A binder for this site on protein psiB from Sinorhizobium sp. BJ1 faces a mixed chemical problem. The surface combines nonpolar strand side chains, exposed backbone groups and loops bearing both kinds of charge, so covering its greasy parts risks burying polar groups without partners.

Target sequence: MKNVAYLLDPETTLFRTVEIADGIGLAPIFSLLGCRLVQMIRFDDSHILFLDEDGLRDGITAFTVFDSYPQPLGGKIVLIRGDGSDPLFSPSIKIEAAAVHFQCCRPVLDPVFVTADDVTPKGLILAGGLADLKVRIERRPPMLLDGRHDVYRNHGKGLNS

Starting minibinder, 63 residues: SSINIEGLTMEELPFYVRLLIILAAMRVARGEMSDDEEESLSSMTEEEAEAAFDEAYPGYRRR

Predicted structure:
């Protein structure tokens, strides 16, 4: 029997089911995340999130907001069933239901320039200079991967179900 | 016009841009910033930015 997890990548906004190797401890999770140290955040009573402990340090230009956690989450996120230790099991929540709890976020910089015509009342001239810098945060729901072009659509040879 | 910073790391951004981004990200995560709001460098206090940075990266400055 194959265990699965859900993998969210804020850089691509993709949220997808991935197979996870049976193993002792957290080694399969480290492999999925590509990191040596993970942090854990409880998703609900039965599920946990694993992510790179240093995910925000490596990049804040694509992050995730989880509606039950008050800090942005950097890097890839693995959702799996368990209590953060061995054993880990496939999620008991459907990926669509899990997805509604996440927003994939990107900061967008909006520079503000003062025009030469803005000389009154203060006479502020900023010929190509920056008067201010603003940040807004774009937010998107995760994109669920559709396996519509799956190799299984026409041929179940060797498979009888 | 907007500036695309996709793919940049934290170290590749000027410090004041990183602080502004972190402040905005923390406020979004706390539900303190609506979709149509912006954080502004001209209105950002140093105290707010440093508090958000320290919360996002605990121990980064105080080791």
């Amino acid at each position: 029997m194959k265990n699965v997890a859900y993998l969210l990548d804020p850089e691509t906004t993709l949220f997808r089911t991935v197979e996870i190797a049976d193993g002792i401890g957290l080694a399969p999770i480290f492999s999925l995340l590509g990191c040596r140290l993970v942090q854990m955040i409880r998703f609900d009573d039965s599920h946990i999130l694993f992510l790179d402990e240093d995910g925000l340090r490596d990049g804040i230009t694509a992050f995730t907001v989880f509606d039950s956690y008050p800090q942005p989450l950097g890097g890839k996120i693995v959702l799996i069933r368990g209590d953060g230790s061995d054993p880990l099991f496939s999620p008991s929540i459907k990926i669509e239901a899990a997805a509604v709890h996440f927003q994939c976020c990107r900061p967008v910089l909006d520079p503000v320039f003062v025009t030469a015509d803005d000389v009154t009342p203060k006479g502020l001239i900023l010929a190509g200079g920056l008067a201010d810098l603003k940040v807004r945060i774009e937010r998107r729901p995760p994109m669920l991967l559709d396996g519509r072009h799956d190799v299984y659509r026409n041929h179940g040879k060797g498979l009888n179900s | 016009s907007s500036i695309n910073i996709e793919g940049l790391t934290m170290e590749e951004l000027p410090f004041y841009v990183r602080l502004l981004i972190i402040l905005a990200a923390m406020r979004v995560a706390r539900g303190e910033m609506s979709d149509d709001e912006e954080e502004s460098l001209s209105s950002m206090t140093e105290e707010e930015a440093e508090a958000a940075f320290d919360e996002a990266y605990p121990g980064y400055r105080r080791r």

All structures and binding effects described here were computed, and none was measured.

In the starting model, the binder's first helix lay against target residues including I60, F63, P72, L109 and I137, and the following loop paired with the target strand around L133 and V135. Substitutions were made in the binder, and each design was built from and compared with the incumbent, the best design up to that point.

## Design 1

V28->Y/E37->A was predicted to leave binding about the same. The larger ring at helix position 28 kept target I137 and R139 and reached V65 and C105, while loop position 37 remained peripheral. Binder M33 and S34 lost their backbone hydrogen bonds to target R139, possibly offsetting the added packing. The starting design remained the incumbent.

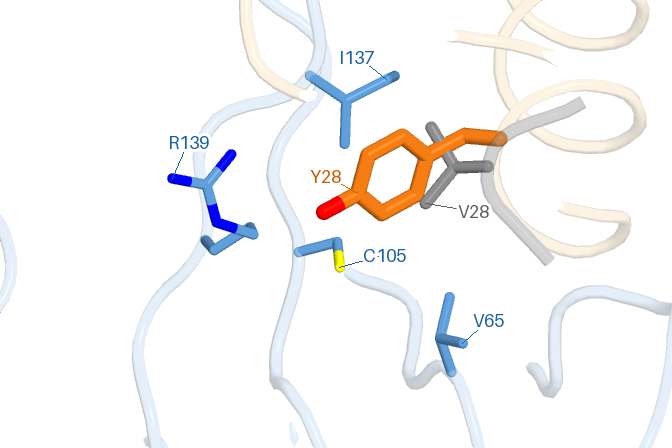
Binder V28->Y is shown with target V65, C105, I137 and R139, with the old side chain gray, the new one orange and target residues blue. The close-ups each come from a single predicted structure, whose polar contacts are dashed; the discussion ignores those that don't recur across predictions.

## Design 2

S34->A/E55->A was predicted to boost binding and became the incumbent. Loop position 34 kept its backbone hydrogen bond to target R139, which needs no serine hydroxyl. Position 55, in the second helix, only grazed the target before and after. Binder V28 and A29 gained packing against target V65, which may have helped, but neither substitution could be credited alone.

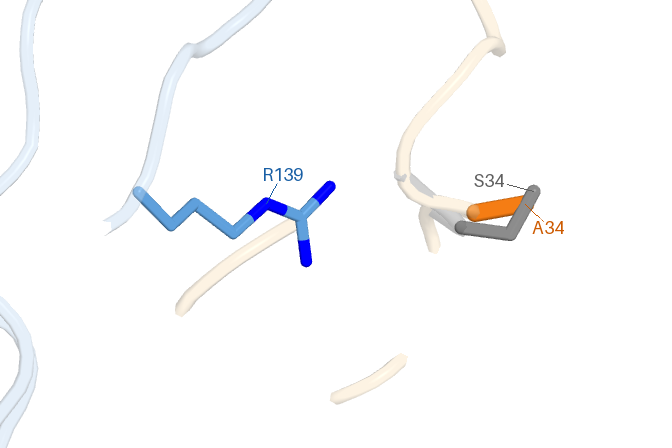
Binder S34->A is shown with target R139.

## Design 3

With E39->V/L41->M, predicted binding was essentially unchanged, and the incumbent stayed. Both loop positions kept their backbone pairing, with target V135 and L133 respectively, and methionine packed on L133 as leucine had. Binder L20 and A24 gained nonpolar contacts, while S40 lost its hydrogen bond to target D132.

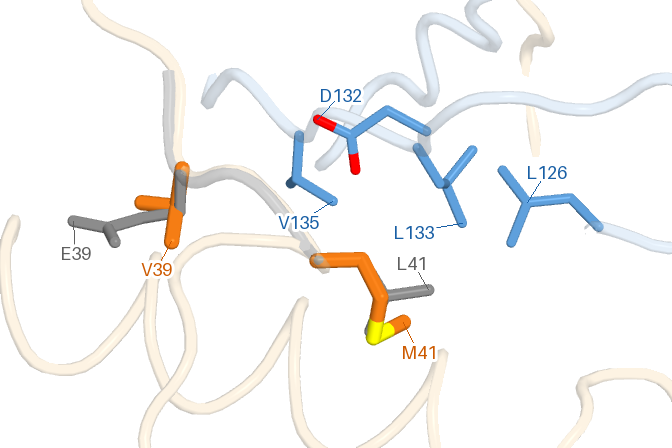
Binder E39->V/L41->M is shown with target L126, D132, L133 and V135.

## Design 4

A34->L/E39->F was predicted to destabilize the complex and was discarded. Both backbones kept their hydrogen bonds, and F39 added packing on target V135. However, binder V17 and I21 lost contact with target L133 and V135, respectively. The ring may have disturbed helix packing, a cost that new polar contacts near the binder's N-terminus apparently did not repay.

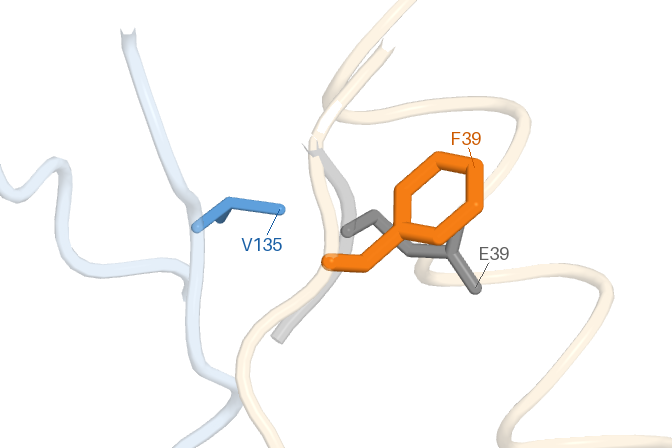
Binder E39->F is shown with target V135.

## Design 5

For V17->A/L20->R, the prediction was diminished binding, so the incumbent stood. These helix positions had covered target L109, L133 and V135; afterward neither made steady contact, and the binder shifted. Alanine was probably too short for this nonpolar patch and arginine too polar, although their effects were not separated.

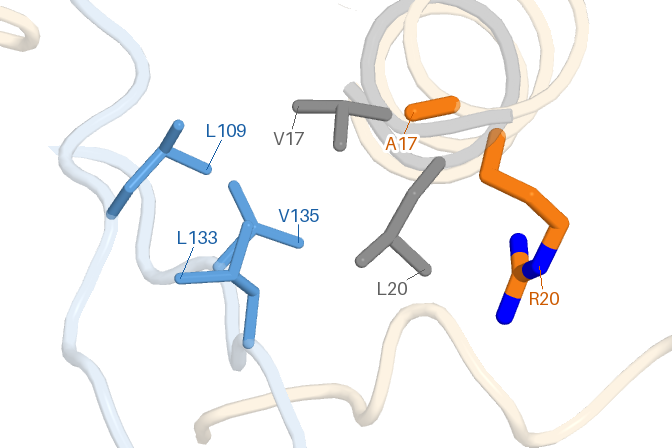
Binder V17->A/L20->R is shown with target L109, L133 and V135.

## Design 6

E6->F/M33->F had little effect on predicted stability and was not retained. Loop position 6 traded a salt bridge with target R106 for packing on A127. F33 added packing on target I137 and kept its backbone bond to R139. Lost contacts with target I60, P70 and D110 may have balanced these gains.

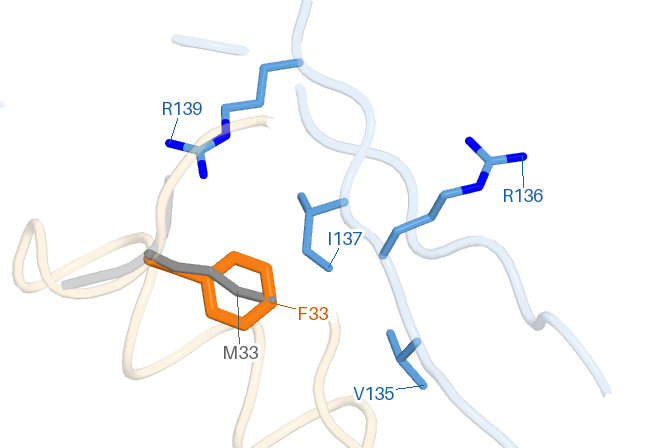
Binder M33->F is shown with target V135, R136, I137 and R139.

## Design 7

E6->K/E39->L was predicted to stabilize the complex, and both substitutions were carried forward. K6 gave up the salt bridge to target R106 and found no steady partner, while L39 preserved the backbone pairing with V135. Binder I5 and M33 gained packing on target D132 and I137, and binder E38 stopped packing on the like-charged target D110. These indirect changes may have contributed, but the substituted residues' own contacts did not explain the gain.

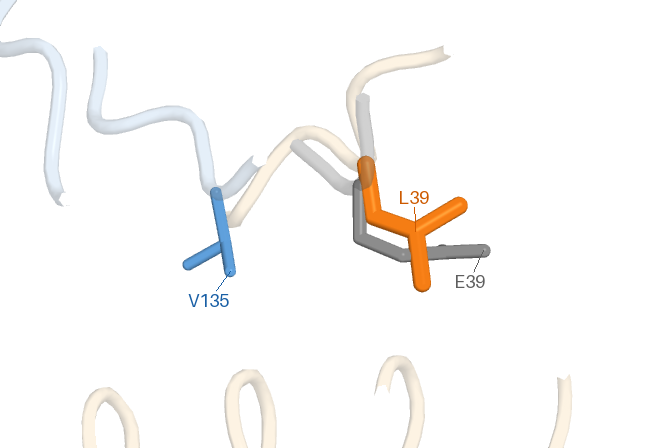
Binder E39->L is shown with target V135.

## Design 8

R18->N/Y60->E brought a predicted boost in binding and replaced the incumbent. At helix position 18, arginine had only brushed target R57 and G59, whereas asparagine packed on G59. Binder Y60 had by then no steady contact, and glutamate there formed a salt bridge with target R57. Removing a positive charge and adding a negative one near this arginine plausibly improved charge complementarity.

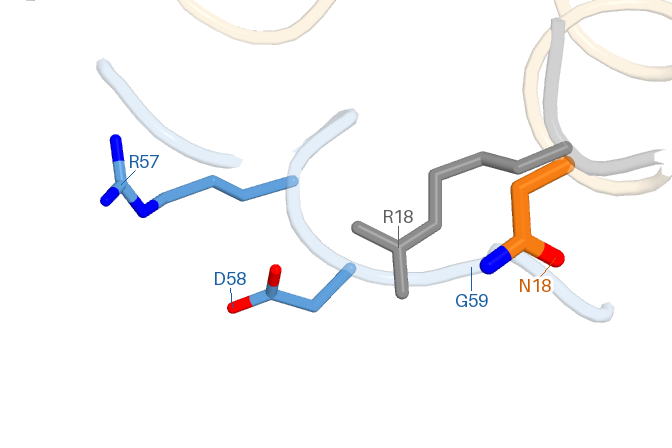
Binder R18->N is shown with target R57, D58 and G59.

## Design 9

A29->E/Y57->R was predicted to diminish binding and was dropped. Helix position 29 exchanged packing on target Q71 and P72 for P70. Binder Y57 had packed on target R57 and hydrogen-bonded to D58, but its replacement made no steady contact, perhaps because the target's arginine repelled it. The binder's N-terminal pairing with target L130 also disappeared.

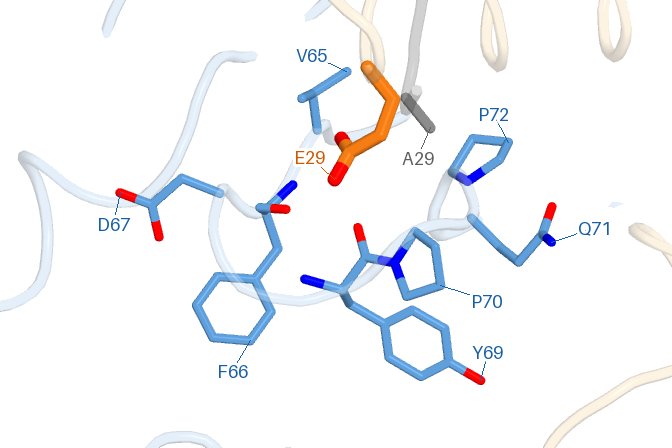
Binder A29->E is shown with target V65, D67, Y69, P70, Q71 and P72.

## Design 10

Predicted binding was also diminished by A29->R/L39->H, leaving the incumbent in place. R29 packed on target V65, D67 and P70 and hydrogen-bonded to the backbone of D67 and Y69, but lost alanine's contacts with Q71 and P72. Neighboring binder R30 lost its hydrogen bond to target P70, while H39 kept the strand pairing. Together with design 9, this suggested that a small residue suits position 29, although neither design isolated it.

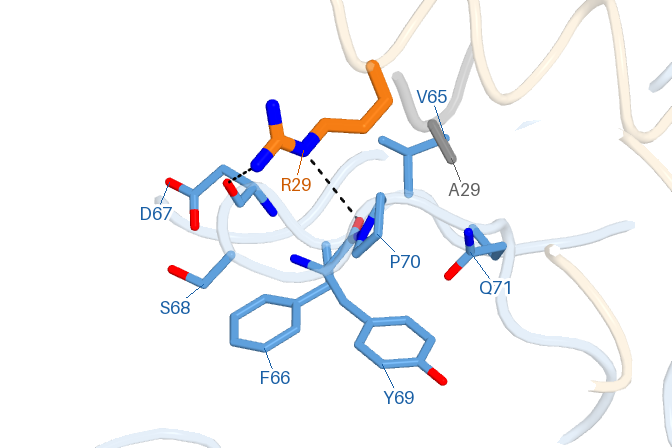
Binder A29->R is shown with target V65, D67, Y69, P70 and Q71.

## Design 11

A34->L/L39->Q was predicted to neither stabilize nor destabilize the complex appreciably, and was not adopted. The backbone bonds to target R139 and V135 persisted, although binder M33 lost its packing on I137. Position 39 therefore did not appear to require a nonpolar residue. The tolerance of L34 here also pointed toward F39 as the liability in design 4, though the backgrounds differed.

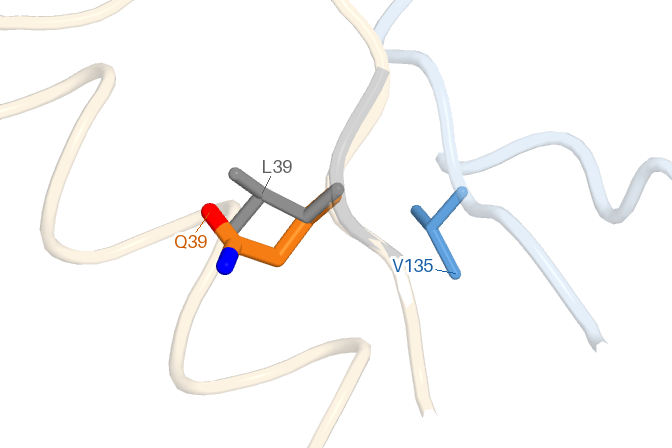
Binder L39->Q is shown with target V135.

## Design 12

E37->W/S40->W was predicted to destabilize the complex severely and was rejected. Binder E37 had been peripheral, while S40 had hydrogen-bonded to target D132. The variant could not be placed reliably on the target, so its contacts were unknown. Bulky rings may have been incompatible with the loop's close approach to the strand.

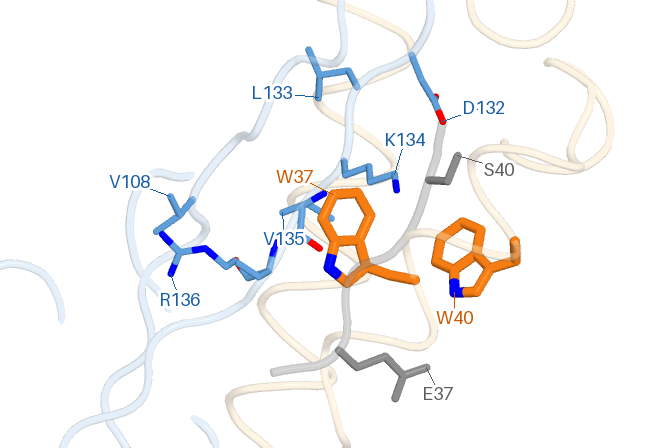
Binder E37->W/S40->W, overlaid on the earlier design's pose, is shown with target V108 and D132 through R136.

## Design 13

N4->L/I22->F diminished predicted binding and was set aside. Loop position 4 lost its backbone pairing with target L130, as did binder S2. In the helix, F22 contacted the same target residues as isoleucine, L56 and I60, while nearby binder N18 and L20 lost packing on target G59 and L133. The larger ring may have unsettled the helix without reaching new partners.

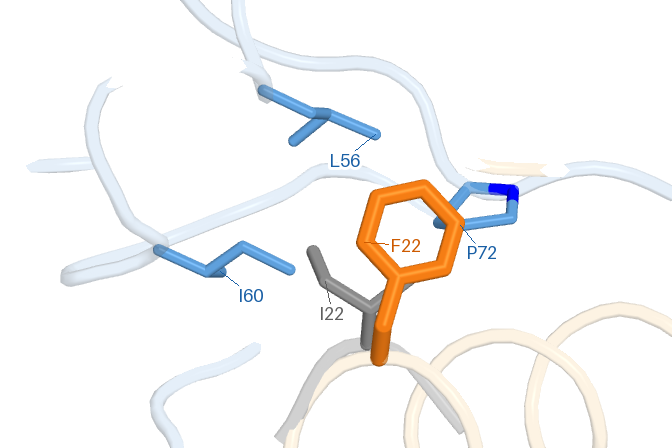
Binder I22->F is shown with target L56, I60 and P72.

## Design 14

The predicted effect of S2->K/I5->V was negligible, and the incumbent was kept. K2 lost the backbone pairing with target L130, as did binder N4, and the shorter V5 only skimmed target L130, A131 and D132. Binder L13 picked up packing on L130. The N-terminal contacts thus seemed replaceable, and their loss alone was unlikely to explain design 13.

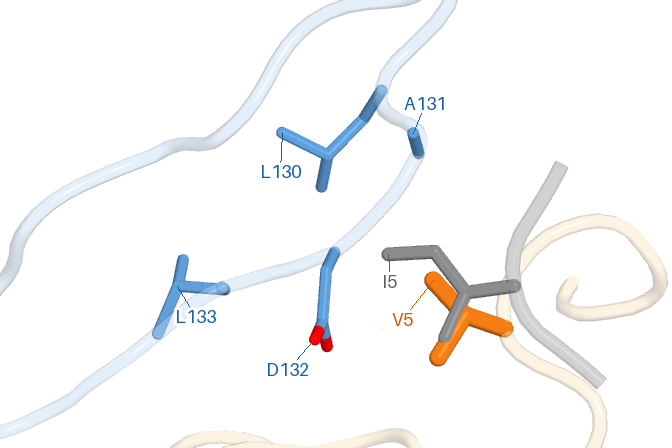
Binder I5->V is shown with target L130, A131, D132 and L133.

## Design 15

N18->Q/S40->G was predicted to destabilize the complex and was not kept. The longer Q18 lost contact with target G59, glycine removed the hydrogen bond to D132, and the binder shifted. Designs 3 and 14 had lost that bond without a net penalty, so the likelier causes were a poorer fit at position 18 or a more flexible loop.

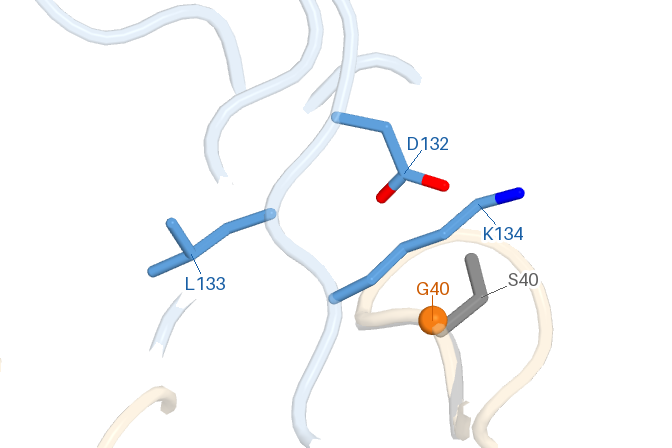
Binder S40->G is shown with target D132, L133 and K134.

## Design 16

With I21->L/Y57->K, binding was predicted to diminish, and the incumbent held. Helix residue L21 retained target I60, P107 and L109 and added V135. Binder K57 made only glancing contact with target R57 and lost tyrosine's hydrogen bonds to D58. As in design 9, a positive residue appeared to be a poor replacement for tyrosine beside the target's arginine.

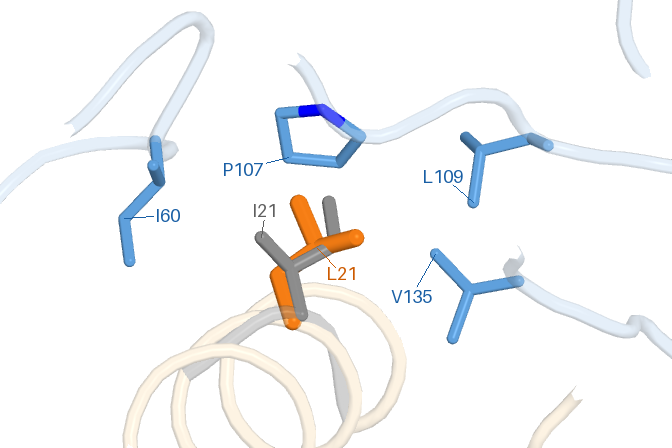
Binder I21->L is shown with target I60, P107, L109 and V135.

## The resulting binder and its site

Design 8 was the best overall, carrying E6->K/R18->N/S34->A/E39->L/E55->A/Y60->E. It was predicted to boost binding greatly over the start, with a confidently modelled interface.

Final sequence: SSINIKGLTMEELPFYVNLLIILAAMRVARGEMADDEELSLSSMTEEEAEAAFDAAYPGERRR

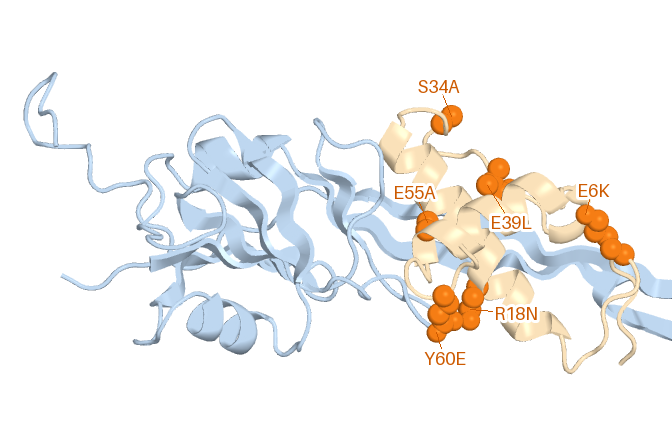
The whole final complex is shown with the target pale blue, the binder pale orange and side chains differing from the start as orange spheres.

The predictions favored a nonpolar helix face, with binder V17, L20, I21 and I22 covering target L56, I60, P107, L109, L133 and V135. Small residues at binder positions 24, 25 and 29 fitted against target I137, F63 and P72, while position 28 accepted valine or tyrosine. The following loop bound largely through its backbone, at positions 33 and 34 to target R139 and at 39 and 41 to V135 and L133. Binder D35 paired with target R139, and serines 40 and 42 with D132. Near target R57, D58 and G59, the favored binder residues were asparagine at 18, tyrosine at 57 and glutamate at 60.

With the caveat that substitutions came in pairs, the predictions disfavored shrinking or charging the helix's nonpolar face, long charged residues at 29 and positive residues at 57. They also disfavored rings at 22 or 39, tryptophans at 37 and 40 together, and glutamine at 18 combined with glycine at 40.